Minibinder mutations against prefoldin subunit 1

Target, prefoldin subunit 1 from land plants: MGFSAIAWHKVQVQMRNKEGDKKRAYLTLEELRQLSDDTNTYKSIGRTFVLEPKSALMEEQEQKLKDSETAIASLQTSKEYLEKQMAEVENNLRELLQQDPTLTRQIMSMSV

Starting binder: SPRRYRATFRLLATDEEFEFDVALADNEEVTATSDDGRLTATFRRVGDRATAKNITLEDEGVGILTIERID

Backbone model:
Amino acid sequence: MGFSAIAWHKVQVQMRNKEGDKKRAYLTLEELRQLSDDTNTYKSIGRTFVLEPKSALMEEQEQKLKDSETAIASLQTSKEYLEKQMAEVENNLRELLQQDPTLTRQIMSMSV
Amino acid sequence: SPRRYRATFRLLATDEEFEFDVALADNEEVTATSDDGRLTATFRRVGDRATAKNITLEDEGVGILTIERID
Repeated sequence: MGFSAIAWHKVQVQMRNKEGDKKRAYLTLEELRQLSDDTNTYKSIGRTFVLEPKSALMEEQEQKLKDSETAIASLQTSKEYLEKQMAEVENNLRELLQQDPTLTRQIMSMSV
Repeated sequence: SPRRYRATFRLLATDEEFEFDVALADNEEVTATSDDGRLTATFRRVGDRATAKNITLEDEGVGILTIERID
């Protein structure tokens, strides 16, 4: 497994994590909008949940949503670049194997 | 005499809930742990109002707390 394939898997994991962050922020915002203004809302700071106004929490979640969207877009670009690199390596290998039948035979015998 | 309260803390987005059943005399402060042992909070009653502070949980996010008298 080459460097590009390892990097591609890392990007996939990072994208999945950021998509989770985005979903949590979106769902939290949706729920906050449904609350009355007199509801006691809390956010975590370390191990403690501290009272925080609904409006401040919404602003924070909106920023998290925006940041997650930006991160996902950047990761998608990196993924596309890595996919192109991997496809080019595959094409070069295919061409090499077509030029040298001995290499094809060696590769087919490697499962011993 | 003491009044009985049910408190519910809910984490948004995950929909996890933590429940407490506490008895509070006037001006009494009681630290309680949720039934599952994960959340600790300090409850206090002043007259007709009950409040909570020092809500601790090994989790992250946004939560809401409701406290209802049940007796």

The site combines target strands, carrying Y42, S44 and F49, with helices carrying T28, E31 and L32. Binder residues 55 to 65 follow the strands through backbone hydrogen bonds, while binder residues 9 to 13 reach from the aromatic rings to a helix. All structures and binding effects here are computed predictions, not measurements. Below, residues belong to the binder unless marked as the target's.

1. Versus the current lead, the starting binder, E60S is predicted to bind about equally well. Glutamate and serine both just graze target S44 and F49 from this loop, so there seems little to lose. E60 stays.

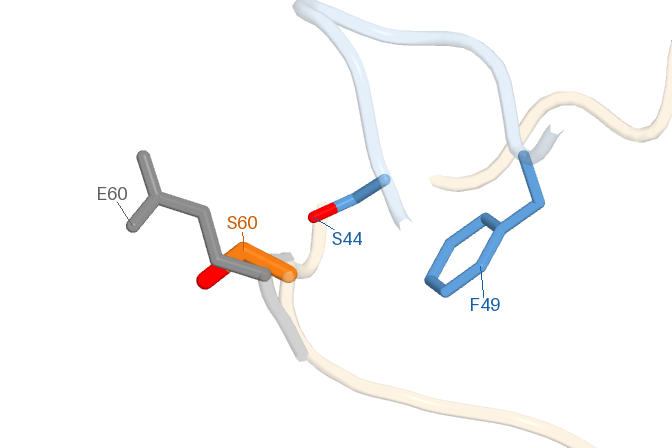
E60S beside target S44 and F49, with the old side chain gray, the new one orange and target residues blue. Throughout, dashed lines are the polar contacts of just the one model drawn; the description keeps to bonds found in a majority of the models.

2. In silico, the L65R mutant's affinity falls far below the current lead's. Strand residue L65 rests against target Y42 and forms a backbone hydrogen bond with target N40. The mutant has no reliable pose, but a long, charged side chain plausibly suits this packing site poorly.

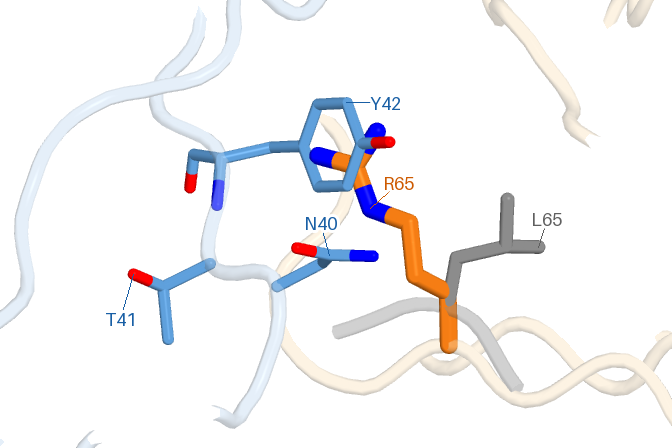
L65R laid onto the earlier design's pose, with target N40, T41 and Y42.

3. L57E seems to hurt predicted binding. Loop residue L57 bonds to the backbone of target R47 and lies against target F49, whereas glutamate only brushes that arginine. Packing also disappears between L12 and target T28, I55 and target F49, and E58 and target R47, suggesting that a charge here unsettles the wider interface.

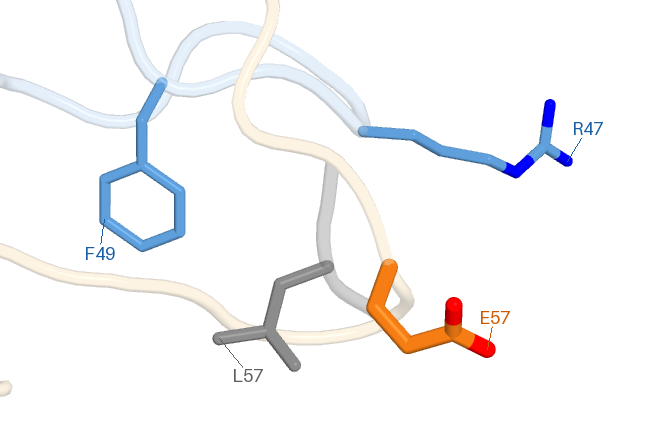
L57E with target R47 and F49.

4. Against the current lead, I55W is predicted to bind far worse. Loop residue I55 contacts target Y42 and F49 and pairs with the latter's backbone. No trustworthy pose emerges for tryptophan, which may be too bulky to fit beside these rings.

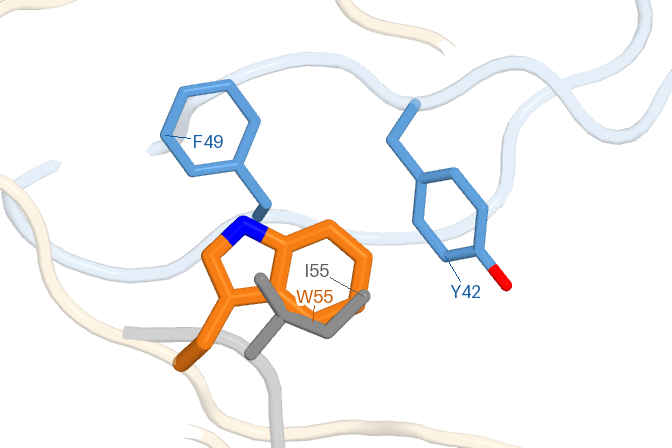
I55W with target Y42 and F49.

5. The V62L mutant's computed affinity is on par with the current lead's. On this strand, leucine keeps valine's contact with target L57 and trades target T28 for target K43, while L12 also loses target T28. The changes may roughly cancel, and V62 stays.

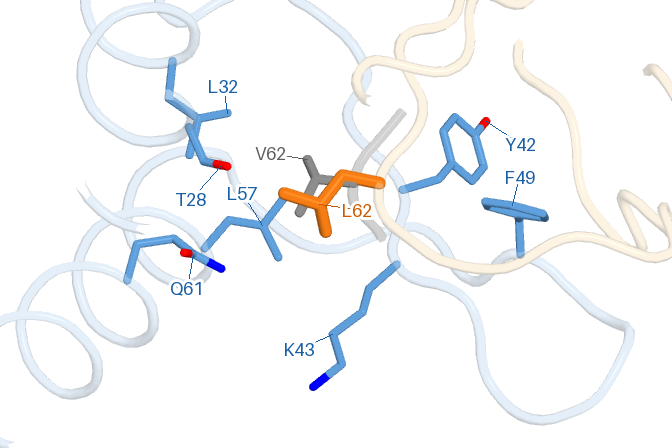
V62L with target T28, L32, Y42, K43, F49, L57 and Q61.

6. E58Q looks binding-neutral in the model. The loop glutamate packs against target R47 and forms a salt bridge with it, while neutral glutamine hardly reaches it. That charge pair apparently adds little, though E58 is retained.

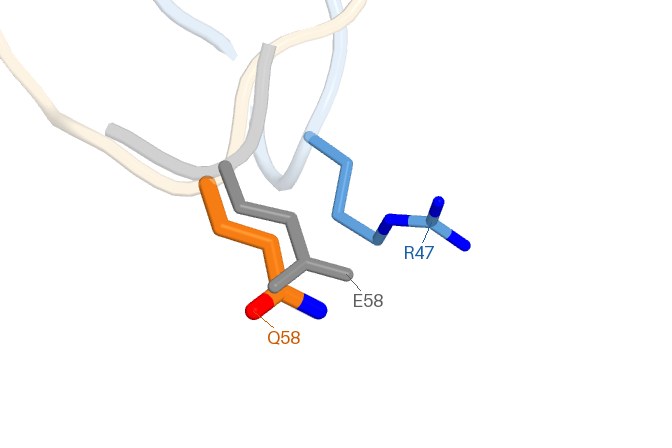
E58Q with target R47.

7. Compared with the current lead, G63A is predicted to bind better. Alanine preserves the strand's backbone bond to target Y42 and adds a methyl group against target F49, probably filling a small hydrophobic gap. Elsewhere, A13 gains contact with target R24 and F9 loses target Y42. This mutant becomes the current lead.

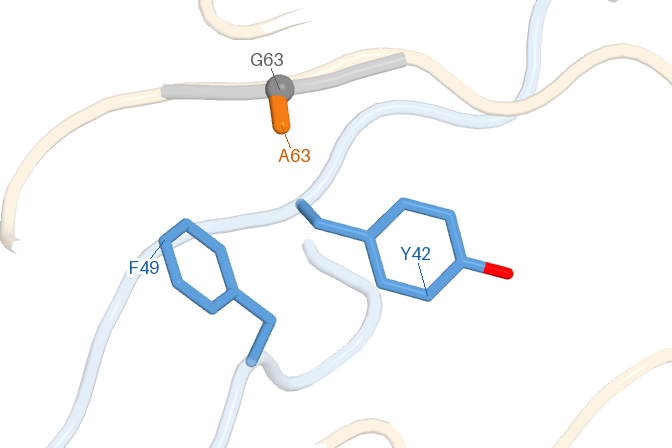
G63A with target Y42 and F49.

8. In silico, the D59S mutant's affinity is level with the current lead's. The loop aspartate skims target S44, G46 and F49, whereas serine settles against that phenylalanine. F9 regains target Y42, and D15 no longer sits near the like charge of target E31. These seemingly favorable changes bring no clear gain, so D59 stays.

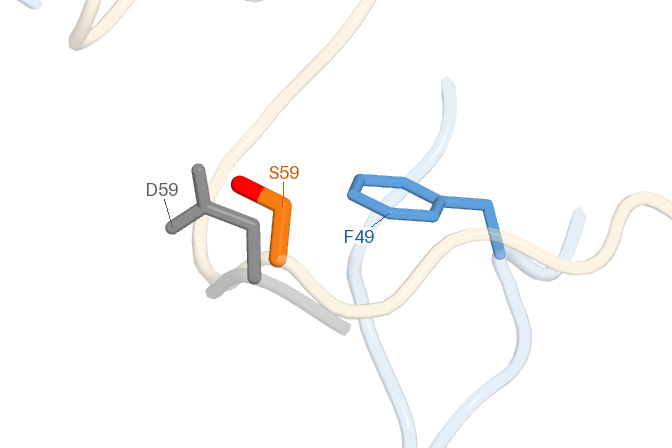
D59S with target F49.

9. L65Y appears to hurt modelled binding severely. Leucine's packing on target Y42 and backbone bond to target N40 give way to an uncertain pose. Since arginine also fares badly, the position probably needs a moderately sized aliphatic side chain.

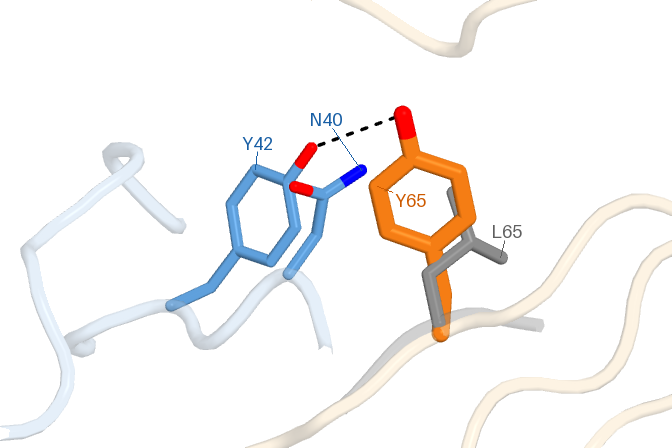
L65Y with target N40 and Y42.

10. Versus the current lead, E60P is expected to bind worse. Proline keeps the faint contact with target S44 and loses the one with target F49. So small a difference explains little, but proline's ring may restrict the loop's shape.

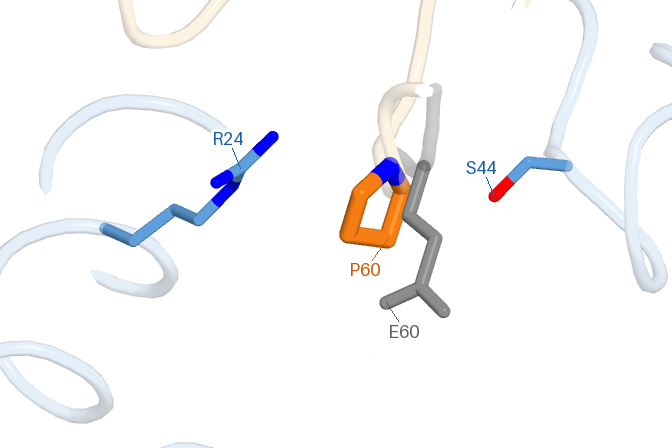
E60P with target R24 and S44.

11. The D15K mutant's computed affinity improves over the current lead's. Strand residue D15 puts a negative charge near target E31, and lysine turns that likely repulsion into a salt bridge. V62 also picks up target Q61. Either change could contribute, and D15K is carried forward alongside G63A.

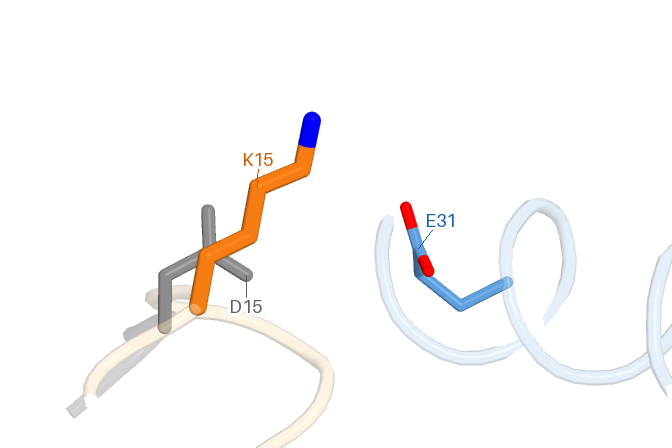
D15K with target E31.

12. L57A seems neutral for predicted binding. Alanine retains both the backbone bond to target R47 and the packing against target F49. Leucine's bulk thus looks dispensable, and glutamate's earlier penalty more likely reflects its charge. L57 stays.

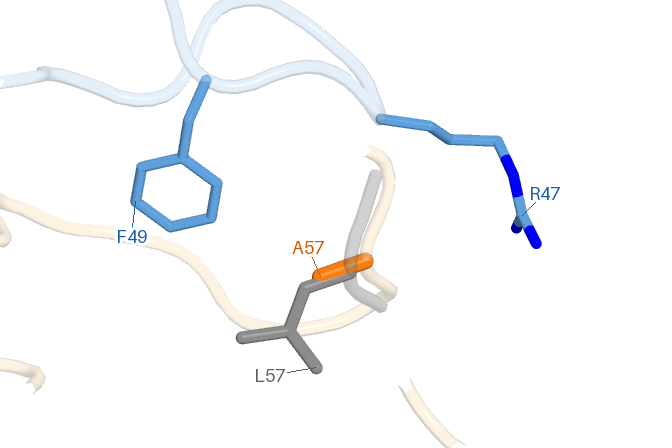
L57A with target R47 and F49.

13. Relative to the current lead, E60D is predicted to bind worse. Both acids make only glancing contact with target S44 and F49, so the contacts do not explain the decline. With serine tolerated and proline disfavored, loop geometry may matter more than charge.

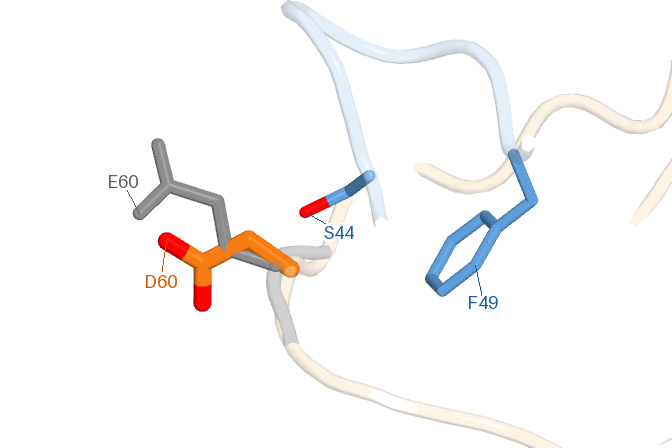
E60D with target S44 and F49.

14. In silico, the G61I mutant's affinity drops sharply from the current lead's. G61 hydrogen-bonds to target S44 through its backbone, and the mutant cannot be placed with confidence. A branched side chain may crowd this close approach or prevent a loop conformation that glycine allows.

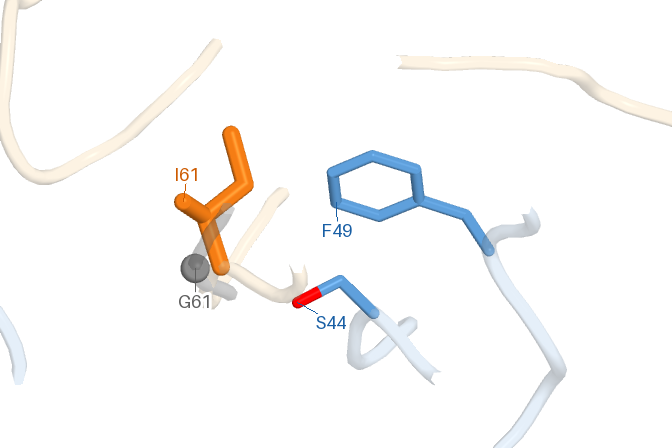
G61I laid onto the earlier design's pose, with target S44 and F49.

15. F9M appears to weaken binding in the model. Methionine still reaches target F49 from the first strand, but L65 loses its backbone bond to target N40. A rigid aromatic ring may support the surrounding interface better than a flexible chain does.

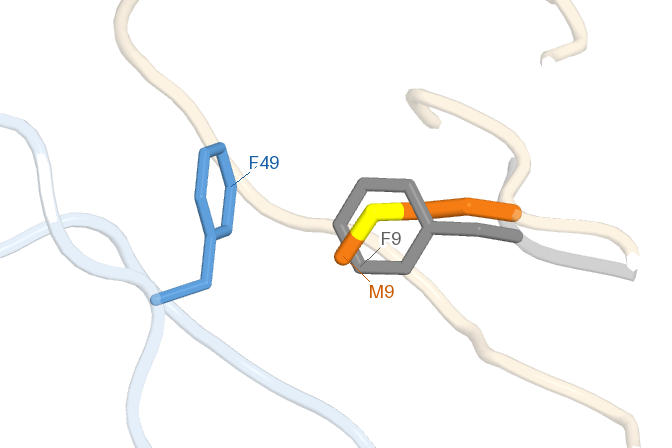
F9M with target F49.

16. Against the current lead, L12S is predicted to bind worse. Loop residue L12 covers target T28, E31 and L32. Serine still meets the threonine and hydrogen-bonds to the glutamate, but misses the leucine. F9 and A52 gain contacts with target Y42, and I64 trades target T39 for target E31. These additions apparently cannot replace the hydrophobic cover on the helix.

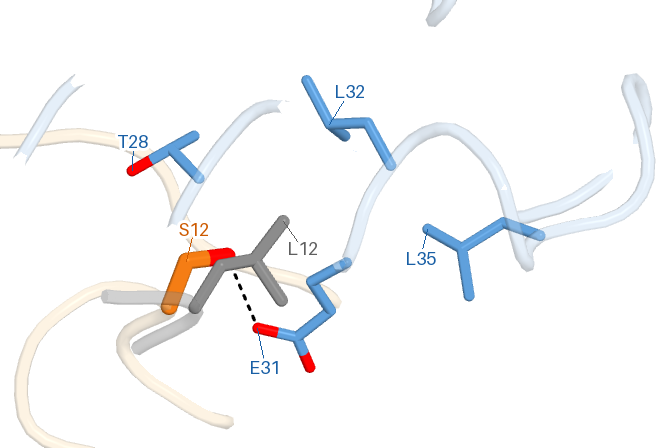
L12S with target T28, E31, L32 and L35.

17. The I55K mutant's computed affinity declines steeply relative to the current lead's. Isoleucine fits against target Y42 and F49, while lysine yields no dependable pose. Taken with tryptophan, this suggests that the position needs both compactness and nonpolar character.

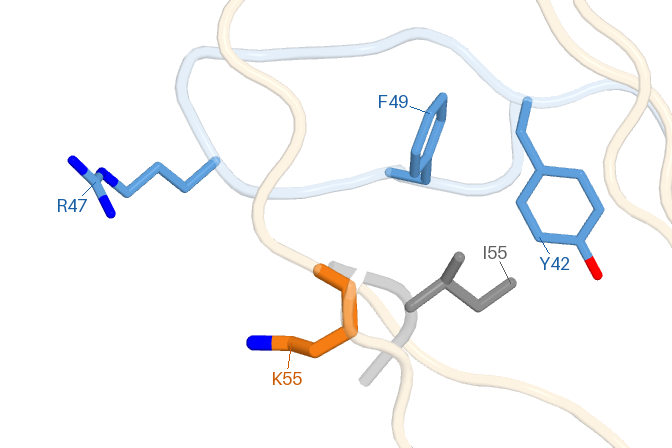
I55K with target Y42, R47 and F49.

18. I64S seems to help predicted binding. Strand residue I64 touches target loop residues L35 and T39, and serine keeps only the former. The contacts do not account for the gain, although a small polar residue may sit more easily beside this loop. I64S joins the current lead.

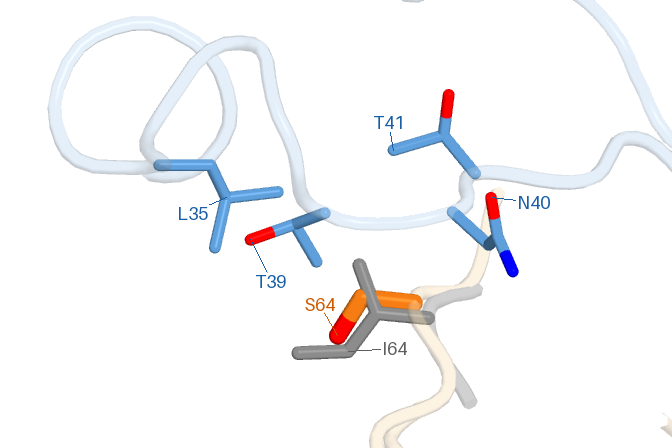
I64S with target L35, T39, N40 and T41.

19. Versus the current lead, the reversion K15D is predicted to bind about as well. The salt bridge to target E31 disappears, and aspartate makes no lasting target contact. The earlier like-charge approach does not return, which may explain why lysine matters less with S64 present. K15 stays.

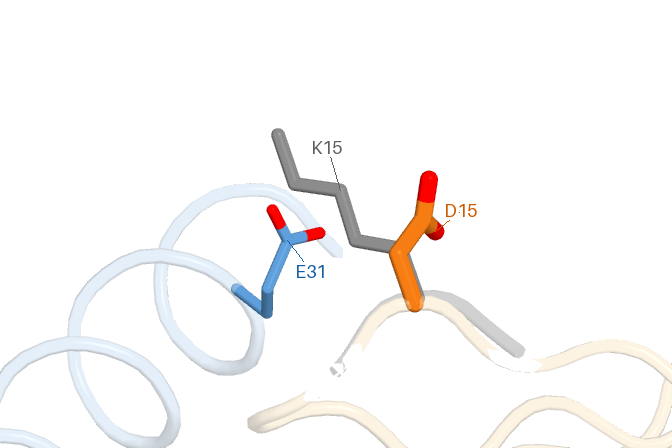
K15D with target E31.

The best design overall is G63A+D15K+I64S, which has a confidently modelled interface and is predicted to bind far better than the starting binder.

Final binder: SPRRYRATFRLLATKEEFEFDVALADNEEVTATSDDGRLTATFRRVGDRATAKNITLEDEGVASLTIERID

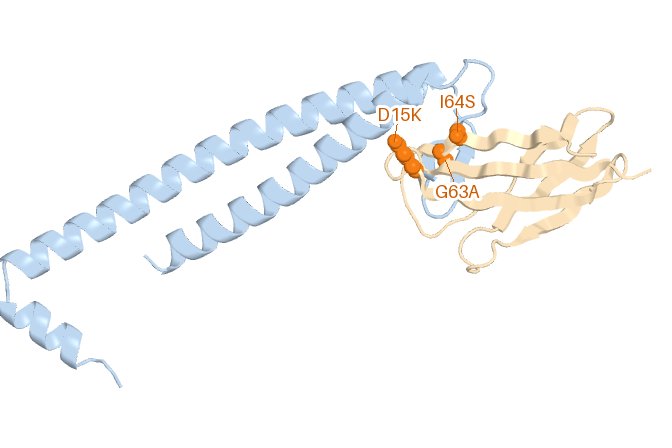
The whole final complex, with the target pale blue, the binder pale orange and the side chains of G63A+D15K+I64S as orange spheres.

The predictions favor a binder that hydrogen-bonds to the backbone of target N40, Y42, S44, R47 and F49 while covering the aromatic rings with closely fitting nonpolar side chains. That means medium aliphatic residues at 55 and 65, glycine at 61, alanine at 63 and phenylalanine at 9, with either leucine or alanine at 57. Toward the target helix and the loop after it, they favor hydrophobic leucine at 12 and small serine at 64. Lysine at 15 complements target E31, though its predicted benefit depends on the surrounding sequence, and the salt bridge from E58 looks optional.

The largest predicted losses come from bulky aromatic or long basic residues at 55 and 65, and from isoleucine at 61. The predictions also argue against glutamate at 57, proline or aspartate at 60, methionine at 9 and serine at 12.